# Editing a minibinder against XisI, step by step

The target was the XisI protein from Cyanobacteriota: MDKLEHYRSCIQTLLEKYSEFQHRNEDVENQLFLDSIRDHYQLMRVGWKGLQRVYYTVLHFDIKDEKIWLQHNTTDIDVGQELIEMGIPQEDIVLGLHPPYKRPYTGYGVA

The starting design was a 67-residue minibinder: QPIFFDPRDPADFRRYLRRYARWLLRKFRANGLPDLTPAQAYRLAYEELAAMLGESPEARRALRALQ

Backbone model:
Amino acid sequence: MDKLEHYRSCIQTLLEKYSEFQHRNEDVENQLFLDSIRDHYQLMRVGWKGLQRVYYTVLHFDIKDEKIWLQHNTTDIDVGQELIEMGIPQEDIVLGLHPPYKRPYTGYGVA
Amino acid sequence: QPIFFDPRDPADFRRYLRRYARWLLRKFRANGLPDLTPAQAYRLAYEELAAMLGESPEARRALRALQ
Repeated sequence: MDKLEHYRSCIQTLLEKYSEFQHRNEDVENQLFLDSIRDHYQLMRVGWKGLQRVYYTVLHFDIKDEKIWLQHNTTDIDVGQELIEMGIPQEDIVLGLHPPYKRPYTGYGVA
Repeated sequence: QPIFFDPRDPADFRRYLRRYARWLLRKFRANGLPDLTPAQAYRLAYEELAAMLGESPEARRALRALQ
């Protein structure tokens, strides 16, 4: 399997798995945005809990420069570790949610 | 079972911030120096989440509640 096709498959599998959680309220849905042409991947929650607006990104990945970029994560999931367990080299995972000067402290790729 | 944190909910954000600070502490230790104190890890987590959330009034209120 081509390296980037493997990365795309891993991101999609991870996002599809987590899109199946938190379905207790029919007025709030999990929305998947899987653009494998431009390599942007996002899971959102959208809806209403009574009068409370629910509208936020849960997870956001990009593939750029042949690496997986974690751009957003408002979960308790260590998604970088899950990607490693799926066979992705740690140096090919960039924590894009950190500014560049902090990335060396994470042990992940620096870009 | 994963937990999704709504950043517009102050209680969710406080729980997320604590977990993120603990994660940073573990990652710095596991991958070398510097040795962060828990307070330093919390401050780093707060600064990064504030930058990530931008200028929304709800996000700023939630972040202030964590100080």

The site on XisI ran from a patch around Y18, Y56 and V58, along a loop carrying T74, T75 and D76, to a region around H98, K102 and T106. The binder's N-terminal loop lay beside the target loop, with binder I3 and F5 making backbone hydrogen bonds to target D76 and T74. The binder's first two helices covered the rest.

All structures and binding effects described here came from a prediction model, and none was measured in a laboratory. At each step, a script edited the running best, and the variant was compared with it.

## Step 1: D6R

D6R reduced predicted binding. Binder D6, in the N-terminal loop, had rested against target Y56, but the arginine variant could not be placed on the target with confidence. An aspartate just before a proline often stabilizes a turn, so the edit may have disturbed the loop's shape. The starting design remained the running best.

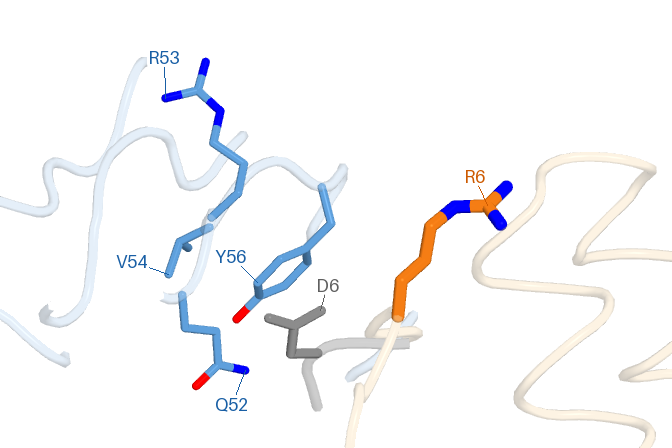
D6R overlaid on the earlier pose, with the old side chain in gray, the new one in orange, and target Q52, R53, V54 and Y56 in blue. Each close-up shows one of several predicted models, with close polar atoms joined by dashes; some don't hold up in repeat predictions, and the text doesn't count them.

## Step 2: F28W

With F28W, predicted binding was essentially unchanged. Binder F28, in the first helix, had no consistent contact with the target, whereas the larger tryptophan reached target Y105. The added aromatic packing brought no clear benefit, and the edit was not kept.

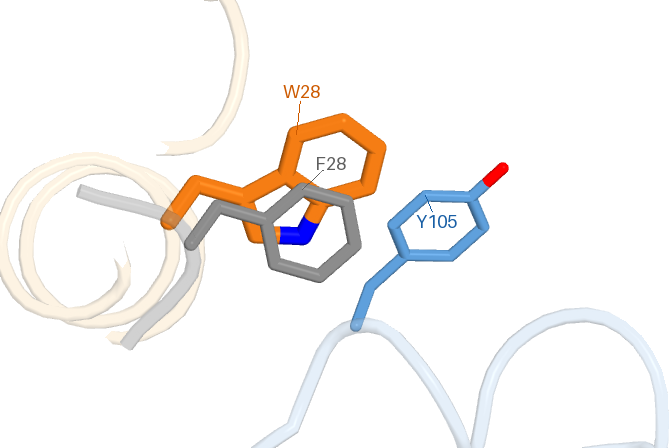
F28W beside target Y105.

## Step 3: F5L/D6K

F5L/D6K was predicted to weaken binding. Binder F5 had lain along target T74, T75 and D76, and binder D6 against target Y56, but no reliable pose emerged for the variant. Losing the aspartate could explain this, as in step 1, although the leucine's share could not be separated. Neither edit was carried forward.

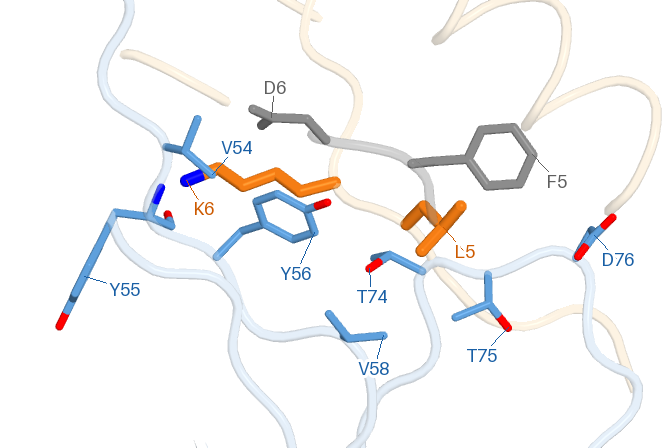
F5L/D6K overlaid on the earlier pose, near target Y56, V58, T74, T75 and D76.

## Step 4: F4I/Y20I

F4I/Y20I ranked lower and was dropped. Binder F4 had nestled among target Q22, R45, V58 and T75, while binder Y20, in the first helix, had hydrogen-bonded to target H98. Isoleucine offers neither a broad ring nor a hydroxyl, so either loss could have mattered. The variant's position on the target was uncertain.

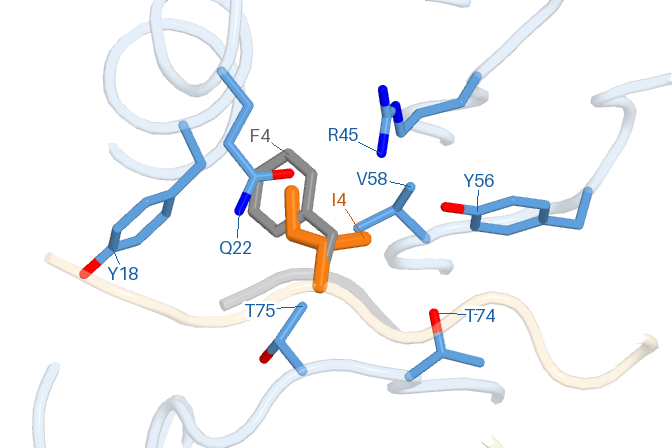
F4I among target Y18, Q22, R45, V58 and T75.

## Step 5: E48D

E48D increased predicted affinity. In the second helix, binder E48 had hydrogen-bonded to target H98, touched P99 and formed a salt bridge with K102. The shorter aspartate kept only the K102 contacts.

Nearby, binder E47 gained a salt bridge to the same lysine, and the backbone of binder L44 gained a hydrogen bond to it. Binder W23 met target T106, while binder R19 lost its salt bridge to target D76. Shortening the acid plausibly let the helix gather more oxygens around the lysine's positive charge. This variant became the running best.

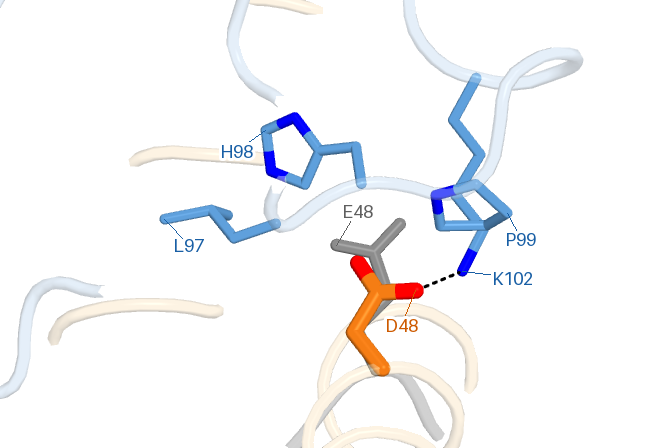
E48D with target L97, H98, P99 and K102.

## Step 6: L33N/D48H

Predicted affinity decreased with L33N/D48H. Binder position 33, in a loop, touched target Y105 both before and after the edit. Binder H48, however, leaned on target H98 and gave up the aspartate's salt bridge to K102, and binder F28 also lost contact with that lysine. The missing negative charge was a likely cause, though L33N may have contributed. The running best kept L33 and D48.

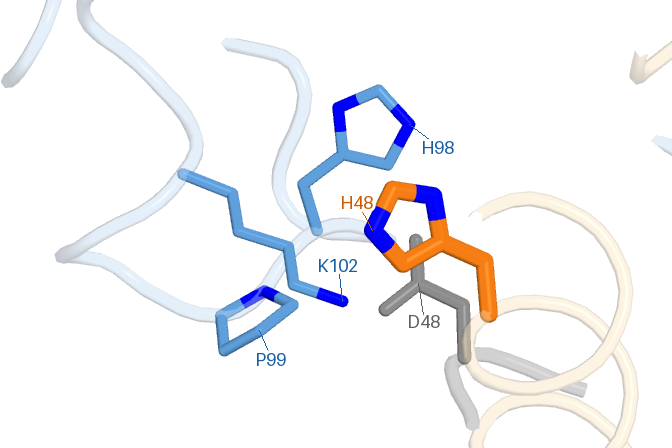
D48H with target H98, P99 and K102.

## Step 7: D6V

D6V was expected to reduce affinity sharply. Binder D6 had still sat against target Y56, and valine left the complex without a dependable pose. Since a neutral replacement also fared poorly, added positive charge could not be the whole problem at this position. Aspartate itself seemed to matter, and it stayed.

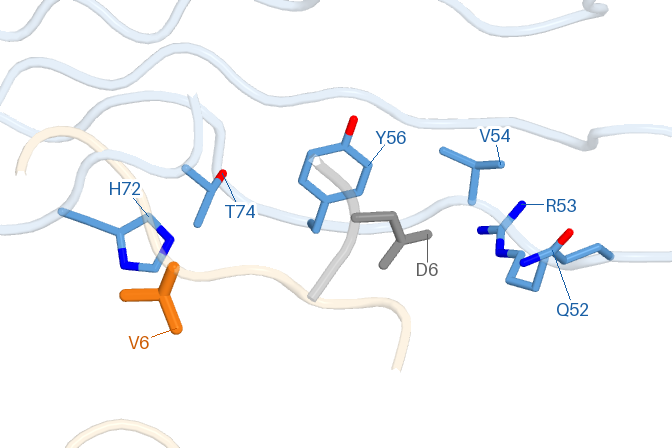
D6V overlaid on the earlier pose, near target R53, V54, Y56, H72 and T74.

## Step 8: F4H/L44A

F4H/L44A ranked far lower and was discarded. Binder F4 had contacted target Y18, H23, R45, V58 and T75, while binder L44 had packed against target K102 and hydrogen-bonded to it through the backbone. Both edits removed nonpolar surface, but the variant's placement was too uncertain to show which loss mattered.

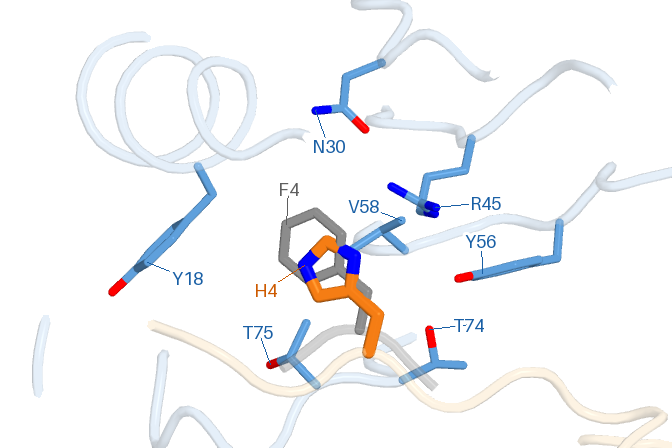
F4H among target Y18, R45, Y56, V58 and T75.

## Step 9: P7G

P7G greatly reduced predicted binding. The ring of binder P7 had pressed against target Y56, and the glycine variant had no trustworthy pose. Glycine removes that ring and frees the backbone, so it may have cost both packing and loop rigidity. Proline was retained.

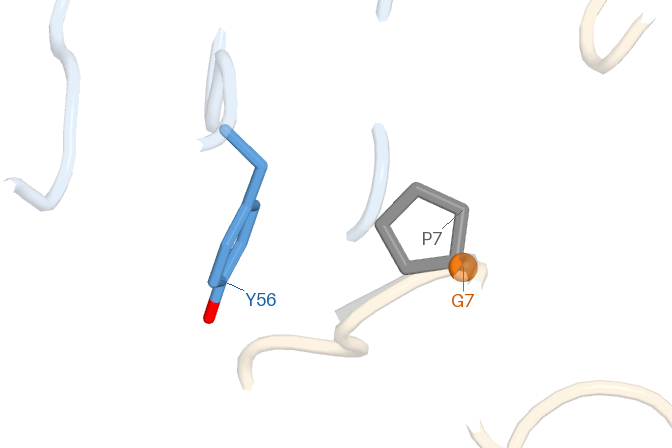
P7G beside target Y56.

## Step 10: F5L/K27R

F5L/K27R was predicted to strengthen binding substantially. Binder L5 preserved the backbone hydrogen bond and packing with target T74 but no longer touched T75 or D76. Binder Y16 shifted its packing onto those residues, perhaps using room the phenylalanine had left.

In the first helix, binder K27 had only grazed target Y105 and T106, whereas arginine settled against T106 and Y108. Its flat guanidinium group is well suited to lying against a tyrosine. Neither edit was tested alone, so the gain belonged to the pair, and both joined E48D in the running best.

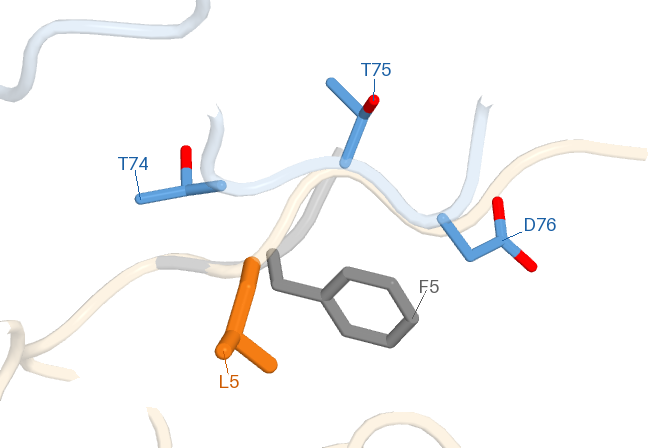
F5L alongside target T74, T75 and D76.

## Step 11: I3V

With I3V, predicted affinity decreased steeply. Binder V3 kept isoleucine's backbone hydrogen bonds and packing with target D76. Elsewhere, binder F4 traded target Q22 for Y56, and binder L44 lost its hydrogen bond to target K102. The local contacts did not explain why removing one carbon cost so much. The edit was rejected.

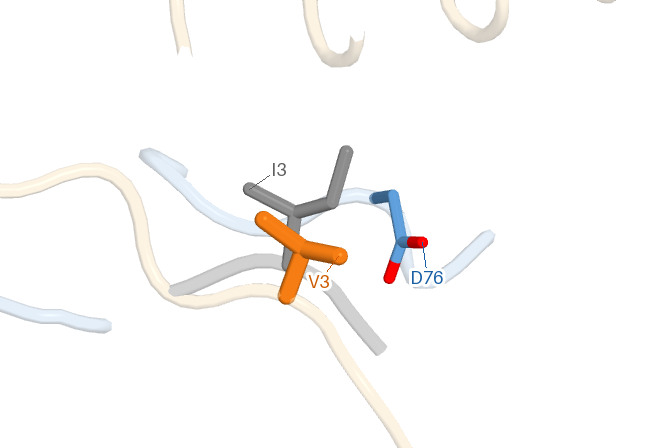
I3V beside target D76.

## Step 12: I3V/M52A

I3V/M52A ranked far lower than the running best, which stayed in place. Valine again preserved the contacts with target D76. In the second helix, binder M52 had reached target H72 and T74, while the short alanine made no lasting contact. That loss may have hurt, but I3V alone had already caused a large drop.

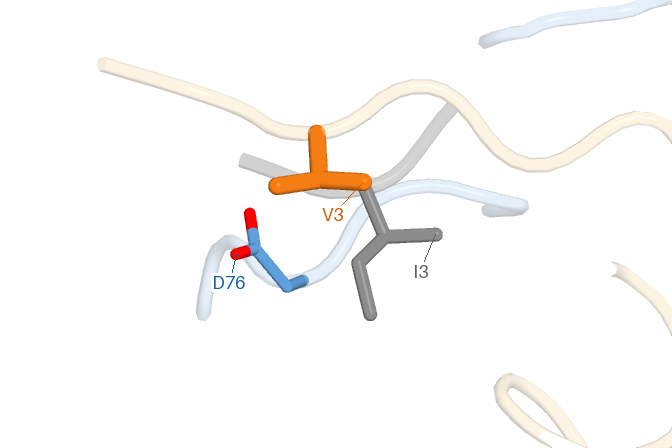
The I3V edit with target D76.

## Step 13: R27I

R27I was predicted to weaken binding considerably. Binder R27 had lain against target T106 and Y108, whereas isoleucine touched Y105 instead. This single edit suggested that arginine's reach or its flat, charged tip mattered here, though it did not settle arginine's share of the gain in step 10. R27 stayed.

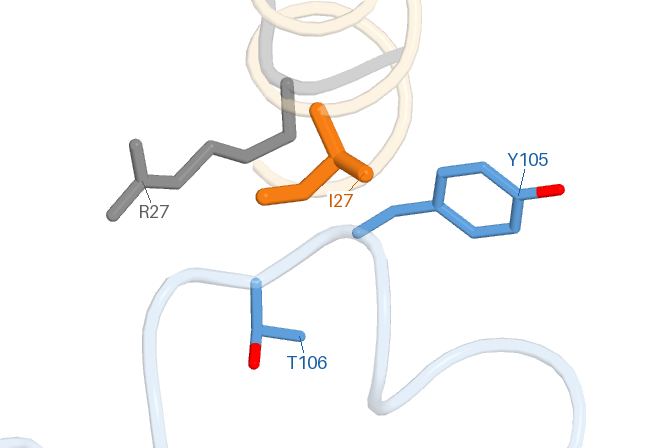
R27I near target Y105 and T106, with the old binder overlaid on the new pose.

## Step 14: A59Q

Predicted binding was greatly reduced by A59Q, which was not kept. Binder position 59, in the third helix, had no persistent target contact with either side chain. Other contacts shifted, including the loss of binder W23's packing against target D78, but gave no direct explanation. The larger residue might have disturbed the binder's own fold.

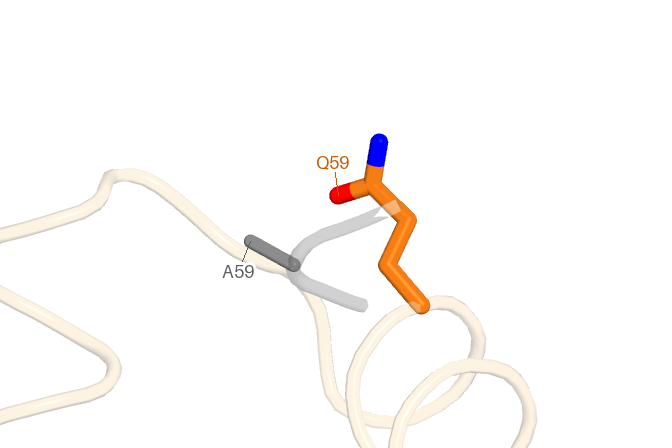
A59Q, with the old binder overlaid on the new pose and no target residue close enough to draw.

## Step 15: I3V/W23F

I3V/W23F was expected to reduce affinity markedly. Binder W23, in the first helix, had packed against target D78 and hydrogen-bonded to it. Phenylalanine lacks the indole NH and only brushed target D78 and Y108. Binder V3 still held target D76, but its known penalty obscured the effect of W23F. Both edits were dropped.

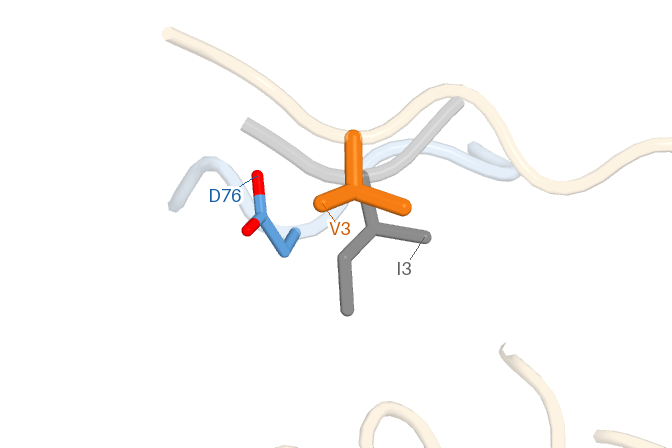
I3V next to target D76.

## Step 16: W23F/L24F

W23F/L24F caused a large decrease in predicted affinity and was set aside. Binder F23 packed against target L95 and Y108 but lost the hydrogen bond to D78. Binder F24 made firmer contact with target H98, which leucine had only skimmed. The new packing may not have made up for the lost hydrogen bond, or the extra bulk at position 24 may have shifted the helix.

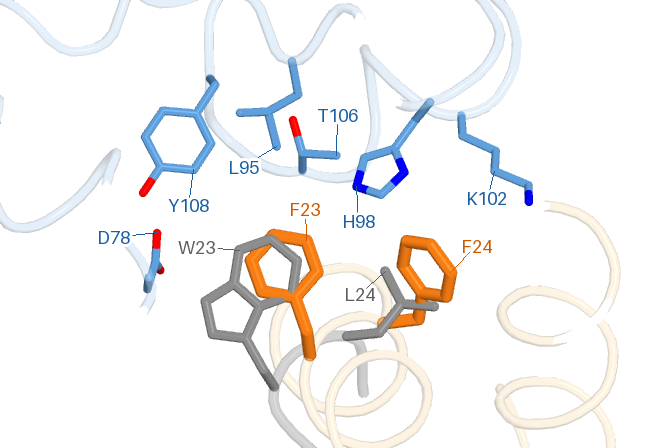
W23F/L24F among target D78, L95, H98, K102, T106 and Y108.

## The final design: F5L/K27R/E48D

The overall best combined the edits from steps 5 and 10. It ranked far higher than the start, and its interface was predicted with confidence.

Its sequence was: QPIFLDPRDPADFRRYLRRYARWLLRRFRANGLPDLTPAQAYRLAYEDLAAMLGESPEARRALRALQ

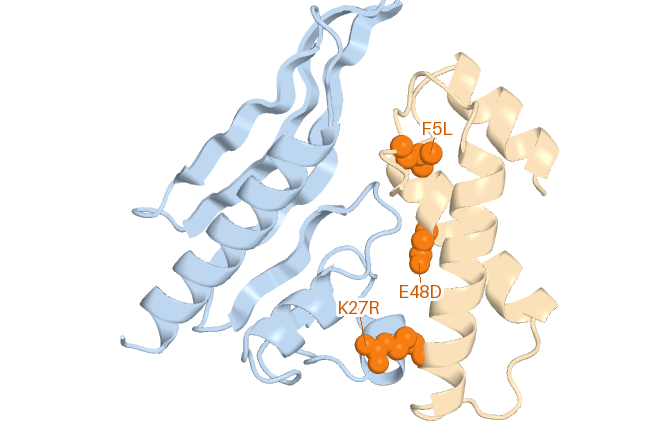
The final complex, with the target in pale blue, the binder in pale orange, and side chains that differ from the start as orange spheres.

## What XisI wants from a binder

The predictions favored an N-terminal binder loop whose backbone paired with target T74 and D76. They preferred isoleucine over valine at binder position 3, phenylalanine at 4 against the patch around target Y18 and V58, and aspartate and proline at 6 and 7 against target Y56. Leucine served well at binder position 5 when accompanied by R27.

In the helices, they favored binder Y20 hydrogen-bonding to target H98, binder W23 doing the same with target D78, and a long arginine at 27 reaching target T106 and Y108. Target K102 was best met by a short acid at binder position 48, supported by binder E47 and the backbone of L44. Binder M52 supplied packing against target H72 and T74.

The predictions argued most clearly against replacing binder D6, and against I3V, P7G, R27I and A59Q. They also disfavored losing the acid at 48 or changing binder F4, Y20, W23, L44 or M52, although that evidence came only from paired edits.